Client: A tyrosine on a target loop, next to an arginine, stands out at this site. The target is a putative HhH-GPD family protein from Actinomycetota, and the binder is a 92-residue minibinder.

Target: MPATLRLTGDAETDELLSRDPFALLTGMLLDQQIAMEVAFAGPRKIADRMAGFSVTKIAESDEDEFVELCVRKPAIHRYGASMARRVHTLARYVVDNYDGAAERIWREGDPDGAEVLKRLKSLPGFGDQKARIFLALLGKQLGVRPAGWREAAGSYGEADSHRSIADVTDAETLAKVREFKKAAKAAK

Starting design: MIKKLRMKDYRPESPLENSVMVVLIDEDGNEVSAKGLDAVNREEYERFVEKNFGFLSDEEKEKVVKAIDEFFDSTDYYEEDEEPYSTDYDLR

Here is the predicted structure of the unmutated complex.
């Protein structure tokens, strides 16, 4: 059975996230100040409005026209325009630095986990937390396991944990991660 | 004297306008400057801070850039109908 991500519970959305590395990066970028499953549904909303999901089409689109598409109801994010501009900027970065092949971030040059983490932290909109979570997602759910990936992902790399989207595989694990994140936010 | 930075949810009339404000709070709790964030990466945050908060010391400017960067790297969970909190960062 091929591995299929189950991050949102919507089959078509989860299929897109499973096949398109930039869609997955986009979901990770949007995963702030809204529910995880809403954030990871954003790529499907973009796909529906642009007749398919393509990092190249996004990067080459007029930024203001792209923002307009993203803020139509239901918008991709509650910070609609702000986050849409961030998605557009990320797309341009991937085109400019990885020739539109987002998977090169973790494959080009056969990098180890620390190097993949460094590359992820260099993405616009990705800092230490999002980069470590995304590395954990790659290792835990997509079988992308550069040497030292678990250690580089830090606590997000822990087996049998429920700390982030990297640990979501069904409705039960989504609920557990939601409760962990609620507790972590309340502790701040 | 500026005590803290507040990242604030702003609900503009137009959905095409930026919806995140960067707010400077003085020691008395007053909002002394509030600017809509139009920057999408760290280099642009530096230009935004120079443009809008030039009166800050270099140390304060660096703390503001760091706080903005941290705000957009957070993956905190929010319920669908929950208002996002204002998130405060100590500049002192």

Consultant: That is target Y79, beside R78, and the binder also reaches a lysine-rich target helix. All structures and binding outcomes here are computed predictions, not laboratory measurements.

Client: Binder loop residue T75 hydrogen-bonds to target Q129 and K181 and rests against K130 and I133. Would T75Y tighten or loosen the grip?

Consultant: Loosen it, by prediction. The tyrosine reaches target M28, D31 and S164 but gives up the bonds to Q129. The ring may be too bulky here.

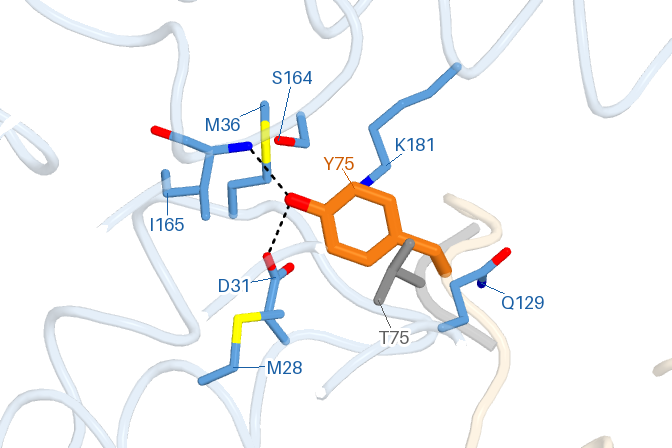
T75Y near target D31, Q129 and K181, with the old side chain gray, the new one orange and target residues blue. Throughout, dashed lines are the polar contacts of just the one model drawn; some don't hold up in repeat predictions, and the text doesn't count them.

Client: Binder loop residue E82 pairs with target K185, and its backbone bonds to R78. Pick the word for E82K's binding: stronger or weaker?

Consultant: Much weaker in the prediction, with no reliable placement of the binder. A lysine probably turns attraction into repulsion.

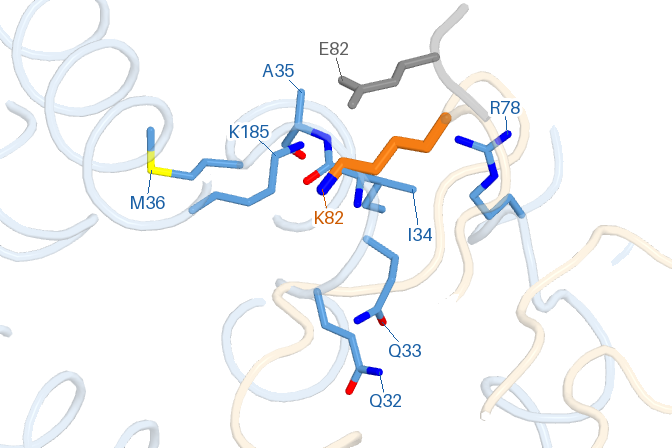
E82K laid onto the earlier design's pose, near target R78 and K185.

Client: Binder loop residue L37 only grazes target R86. Is L37R going to bind worse?

Consultant: Yes, it is predicted to. The arginine finds no lasting partner, and its charge may be unwelcome near target R86.

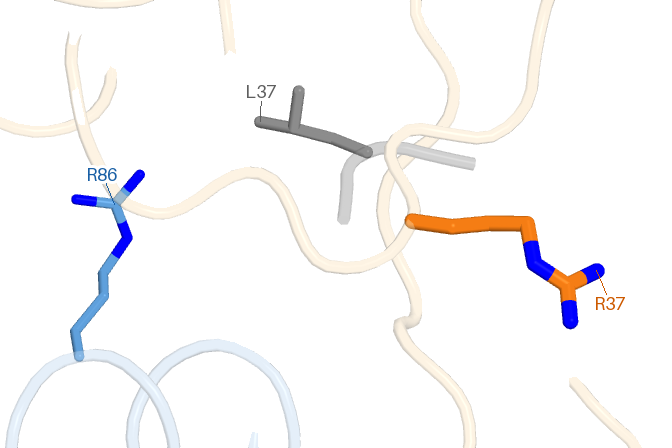
L37R beside target R86.

Client: In the binder's loops, A39's backbone bonds to target R86, E79 pairs with target K182, and E80 brushes target R78. What happens with A39E+E79V+E80F?

Consultant: Predicted binding gets weaker. Binder E39 keeps the backbone bond, V79 only skims target R78, and F80 holds nothing consistently. The lost salt bridge is a plausible cause, though not isolated.

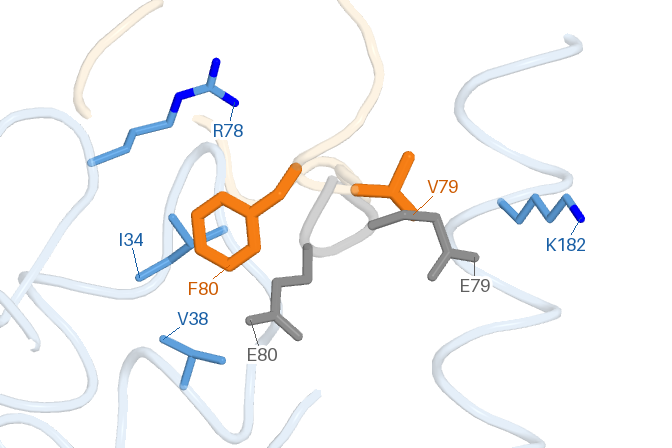
E79V and E80F near target R78 and K182.

Client: Binder loop residue L16 lies against target V67 and E68, strand residue V20 against target Y79, and T75 bonds to target Q129 and K181. Does L16R+V20P+T75D compromise binding?

Consultant: No, it's a large predicted improvement, and this becomes the working design. Binder R16 forms a salt bridge with target E68, D75 forms one with target K181, and P20 stays against the tyrosine. Charge pairing probably helps, but no single change can take the credit.

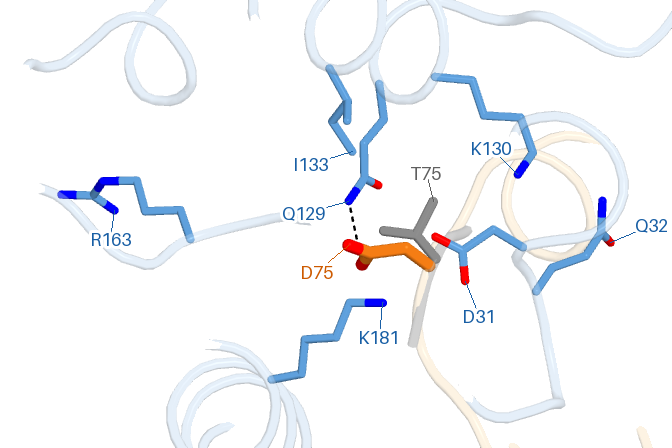
T75D among target D31, Q129, I133 and K181.

Client: Binder strand residue G36 has no regular partner. In the loop, D76 pairs with target K188 and Y78 leans on target Q33 and R78. Where does G36L+D76F+Y78D land relative to the working design?

Consultant: Below it in predicted binding. Binder L36 stays unengaged, F76 trades the salt bridge for packing, and D78 hardly reaches the target. Either loop change could be responsible.

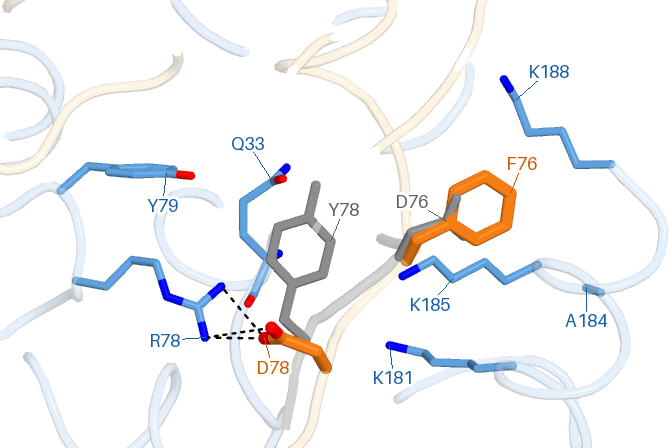
D76F and Y78D near target Q33, R78 and K188.

Client: Binder loop residue P15 bonds backbone to backbone with target G80. On a binder helix, F71 touches target Q33 and Y79, and D73 hydrogen-bonds to the target backbone from G127 to K130. Would P15M+F71D+D73R tighten or loosen the grip?

Consultant: Loosen it greatly, the prediction says, leaving no trustworthy arrangement. Aspartate suits the exposed backbone amides where a target helix begins, and arginine probably cannot substitute, although the other changes may also hurt.

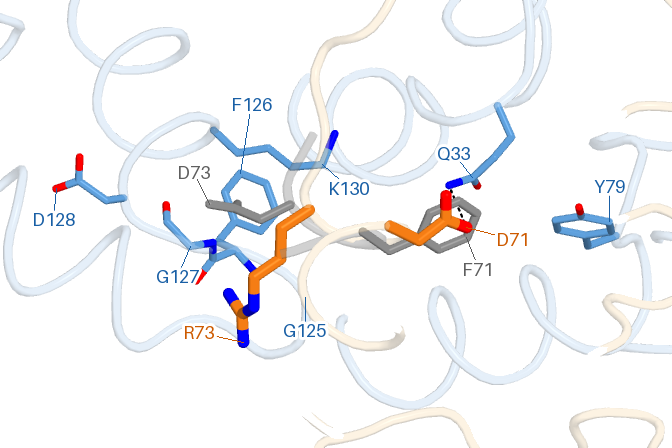
D73R and F71D near target Q33, Y79, G127 and K130.

Client: R92, at the binder's tail, has no stable target contact. Is R92E stronger or weaker?

Consultant: Neither; predicted binding is about equal, and the change is not kept. The glutamate is also unengaged, which likely explains it.

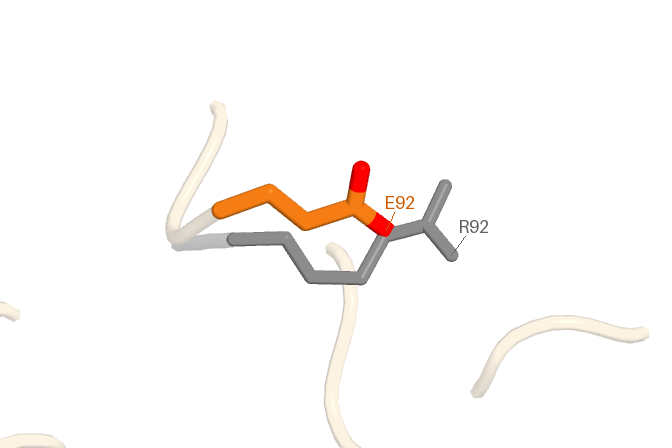
R92E, with no target residue close enough to draw.

Client: Binder strand residue D9 pairs with target R78 and bonds to Y79. P15 meets target A75, R78 and G80, and D75 pairs with target K181. Is D9E+P15L+D75L going to bind worse?

Consultant: Yes, far worse by prediction, with no dependable docking. Leucine cannot keep the K181 salt bridge, and the other changes may disturb the fit around target R78.

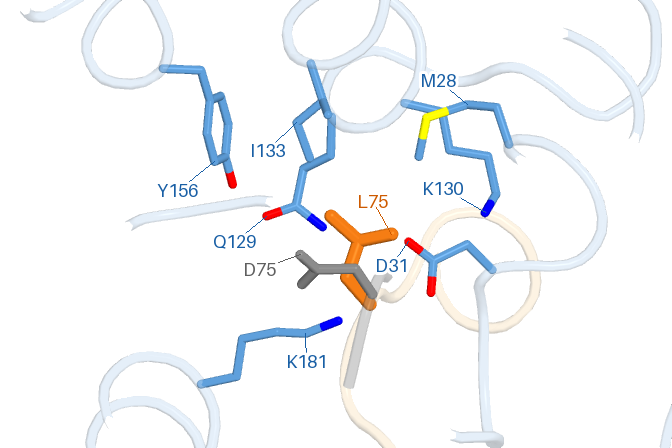
D75L near target D31, Q129 and K181.

Client: Binder loop residue E80 now just grazes target V38. What happens with E80L?

Consultant: Modelled binding gets much weaker. The leucine settles against target R78 and Y79, the binder shifts, and its D9, P15 and R16 lose packing. A greasy residue here may favor a poorer arrangement, or the lost negative charge may matter.

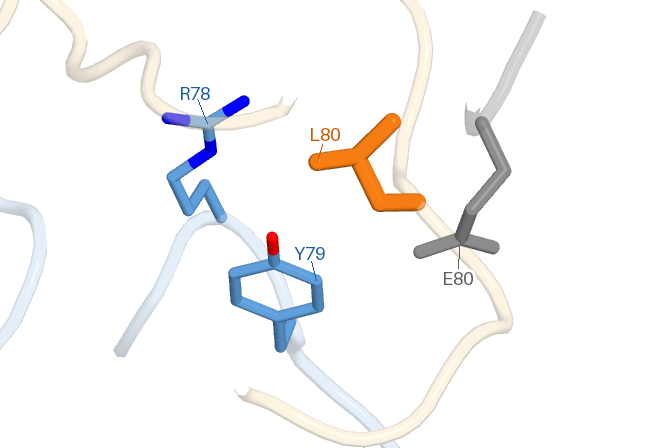
E80L near target R78 and Y79, with the old binder laid onto the new pose.

Client: Binder D73 holds the target backbone, D76 pairs with target K188, and loop residue Y77 nestles among target Q33, I34, A35, R178 and K181. Does D73K+D76N+Y77W compromise binding?

Consultant: Yes, severely in the prediction, and no convincing complex emerges. Removing acids that face a basic surface is a likely cause, and tryptophan may fit poorly too.

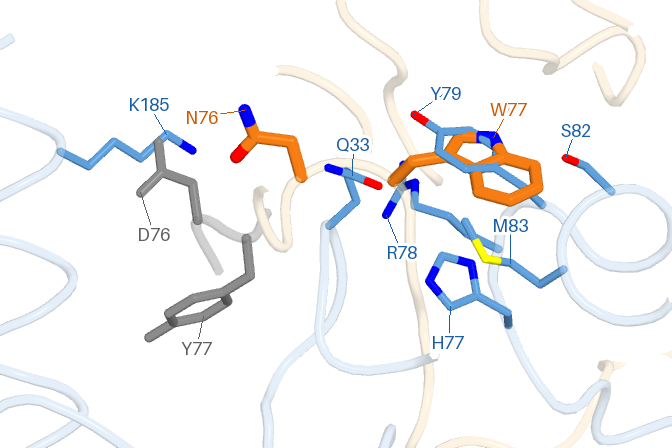
Y77W and D76N laid onto the earlier design's pose, with target Q33, R78, Y79 and K185.

Client: Binder loop residue P84 makes no lasting target contact. Where does P84D land against the working design?

Consultant: Above it in predicted binding, so it is carried forward. The aspartate has no regular partner either, so contacts don't explain the gain. Extra negative charge might suit this basic site.

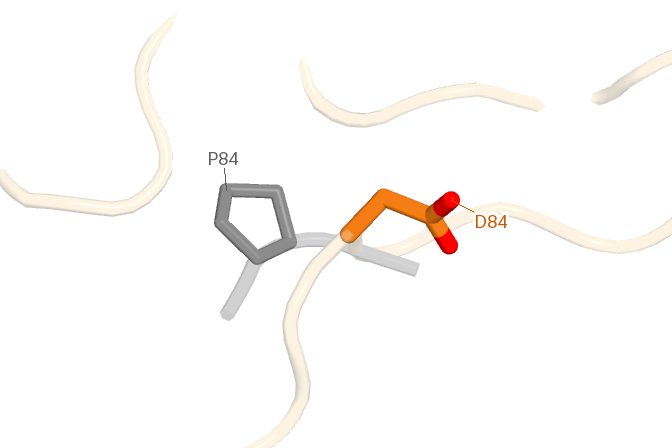
P84D, with no target residue near enough to show.

Client: Binder R16 pairs with target E68, P20 touches target Y79, and loop residue V40 touches target R86. Would R16I+P20F+V40E tighten or loosen the grip?

Consultant: Loosen it sharply, as modelled. Binder F20 reaches target M83 and E40 lies along target R85 and R86, but the E68 salt bridge and the bond to target G80 disappear. Those losses probably outweigh the additions.

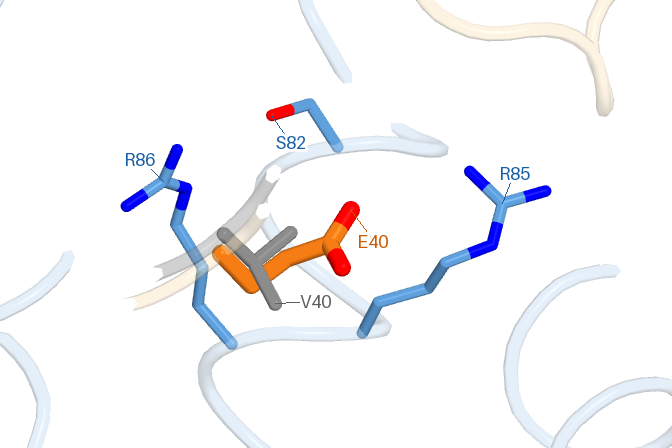
V40E beside target S82, R85 and R86.

Client: Binder P15 meets target R78 and G80, helix residue K61 has no partner, and loop residue S74 brushes the target around Q32 and Q129. Stronger or weaker for P15G+K61R+S74D?

Consultant: Much weaker, by prediction. Binder G15 lets go of the target, R61 stays free, and D74 remains marginal. Swapping rigid proline for flexible glycine may unsettle that loop.

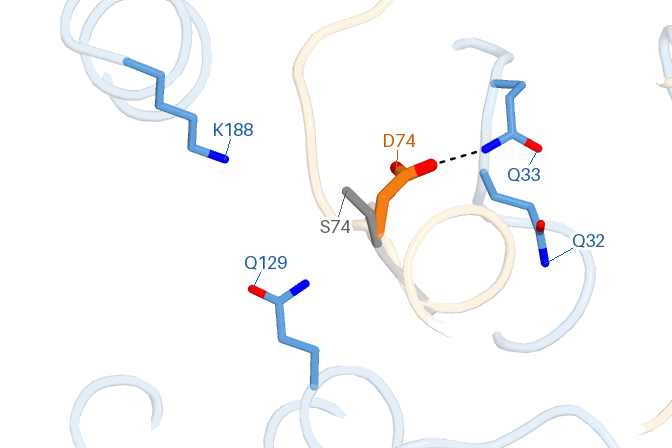
S74D near target Q32, Q33, Q129 and K188.

Client: Binder loop residue N18 bonds to target R78's backbone. On the binder's helices, Y45 bonds to target R86 and F72 rests against target M83 and R86. Is N18E+Y45T+F72Y going to bind worse?

Consultant: Yes, it is expected to be far worse. Binder Y72 adds a hydrogen bond to target S82, but E18 and T45 lose theirs. Glutamate lacks asparagine's donor group, and threonine is probably too short.

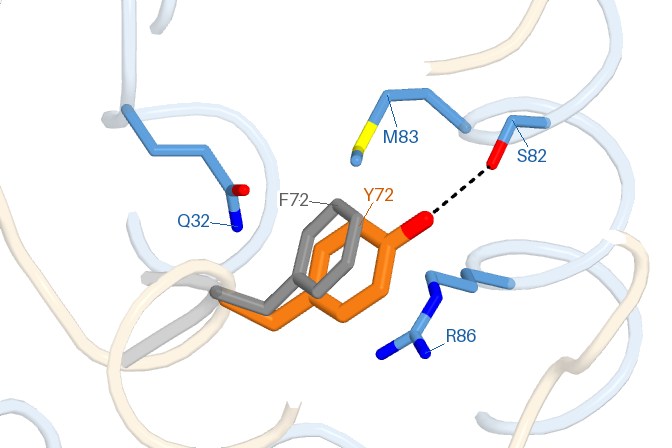
F72Y near target S82, M83 and R86.

Client: Binder N18 has that backbone partner, Y77 sits between target A35 and K181, and E79 pairs with target R178 and K182. What happens with N18E+Y77V+E79L?

Consultant: Computed binding falls steeply. Binder V77 keeps only a backbone bond to target K185, and L79 touches target K182 without charge pairing. As in the previous round, E18 makes only glancing contact and P15 loses its hold, so the damage probably spans both binder loops.

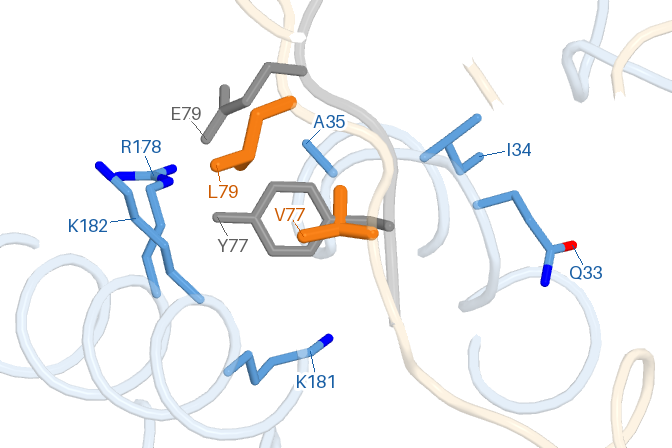
Y77V and E79L near target A35, R178, K181 and K182.

Client: Binder F72 lies against target M83 and R86. Does F72T compromise binding?

Consultant: Yes, the prediction is weaker. Threonine keeps the backbone bond to target Q32 and contact with R86 but misses M83, suggesting that the ring's reach matters.

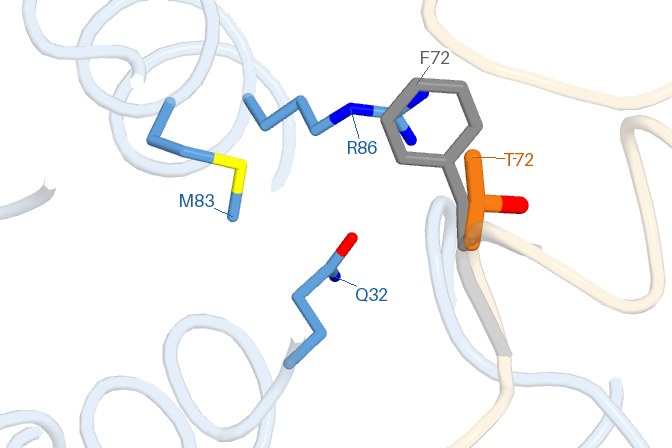
F72T near target Q32, M83 and R86.

Client: Which design comes out best overall?

Consultant: The one carrying L16R+V20P+T75D+P84D, predicted to bind far better than the start, with a confidently modelled interface.

Final design: MIKKLRMKDYRPESPRENSPMVVLIDEDGNEVSAKGLDAVNREEYERFVEKNFGFLSDEEKEKVVKAIDEFFDSDDYYEEDEEDYSTDYDLR

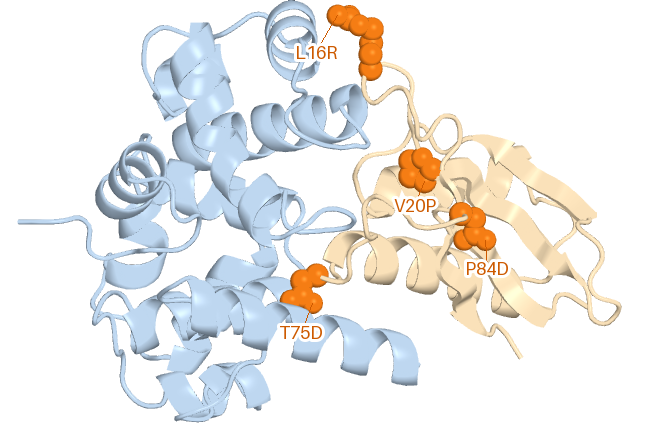
The final complex, with the target pale blue, the binder pale orange and side chains that differ from the start as orange spheres.

Client: What does this target want from a binder?

Consultant: The predictions favor acidic side chains facing its basic residues: binder D9 at target R78, and binder D75, D76, E79 and E82 along the stretch from target R178 to K188. They also favor binder D73 against the target backbone at G127 to K130, and an aspartate at binder position 84, for unclear reasons. Positive charge fits at binder R16, opposite target E68.

For shape, they favor binder P15, N18 and P20 around target R78 to G80, and aromatic rings at binder Y45, F71, F72, Y77 and Y78. Many of these positions change only in groups, so their individual roles are inferred. The predictions argue against positive charge at binder positions 37, 73 and 82, large hydrophobic residues at 75 and 80, replacing P15, and shrinking the interface rings.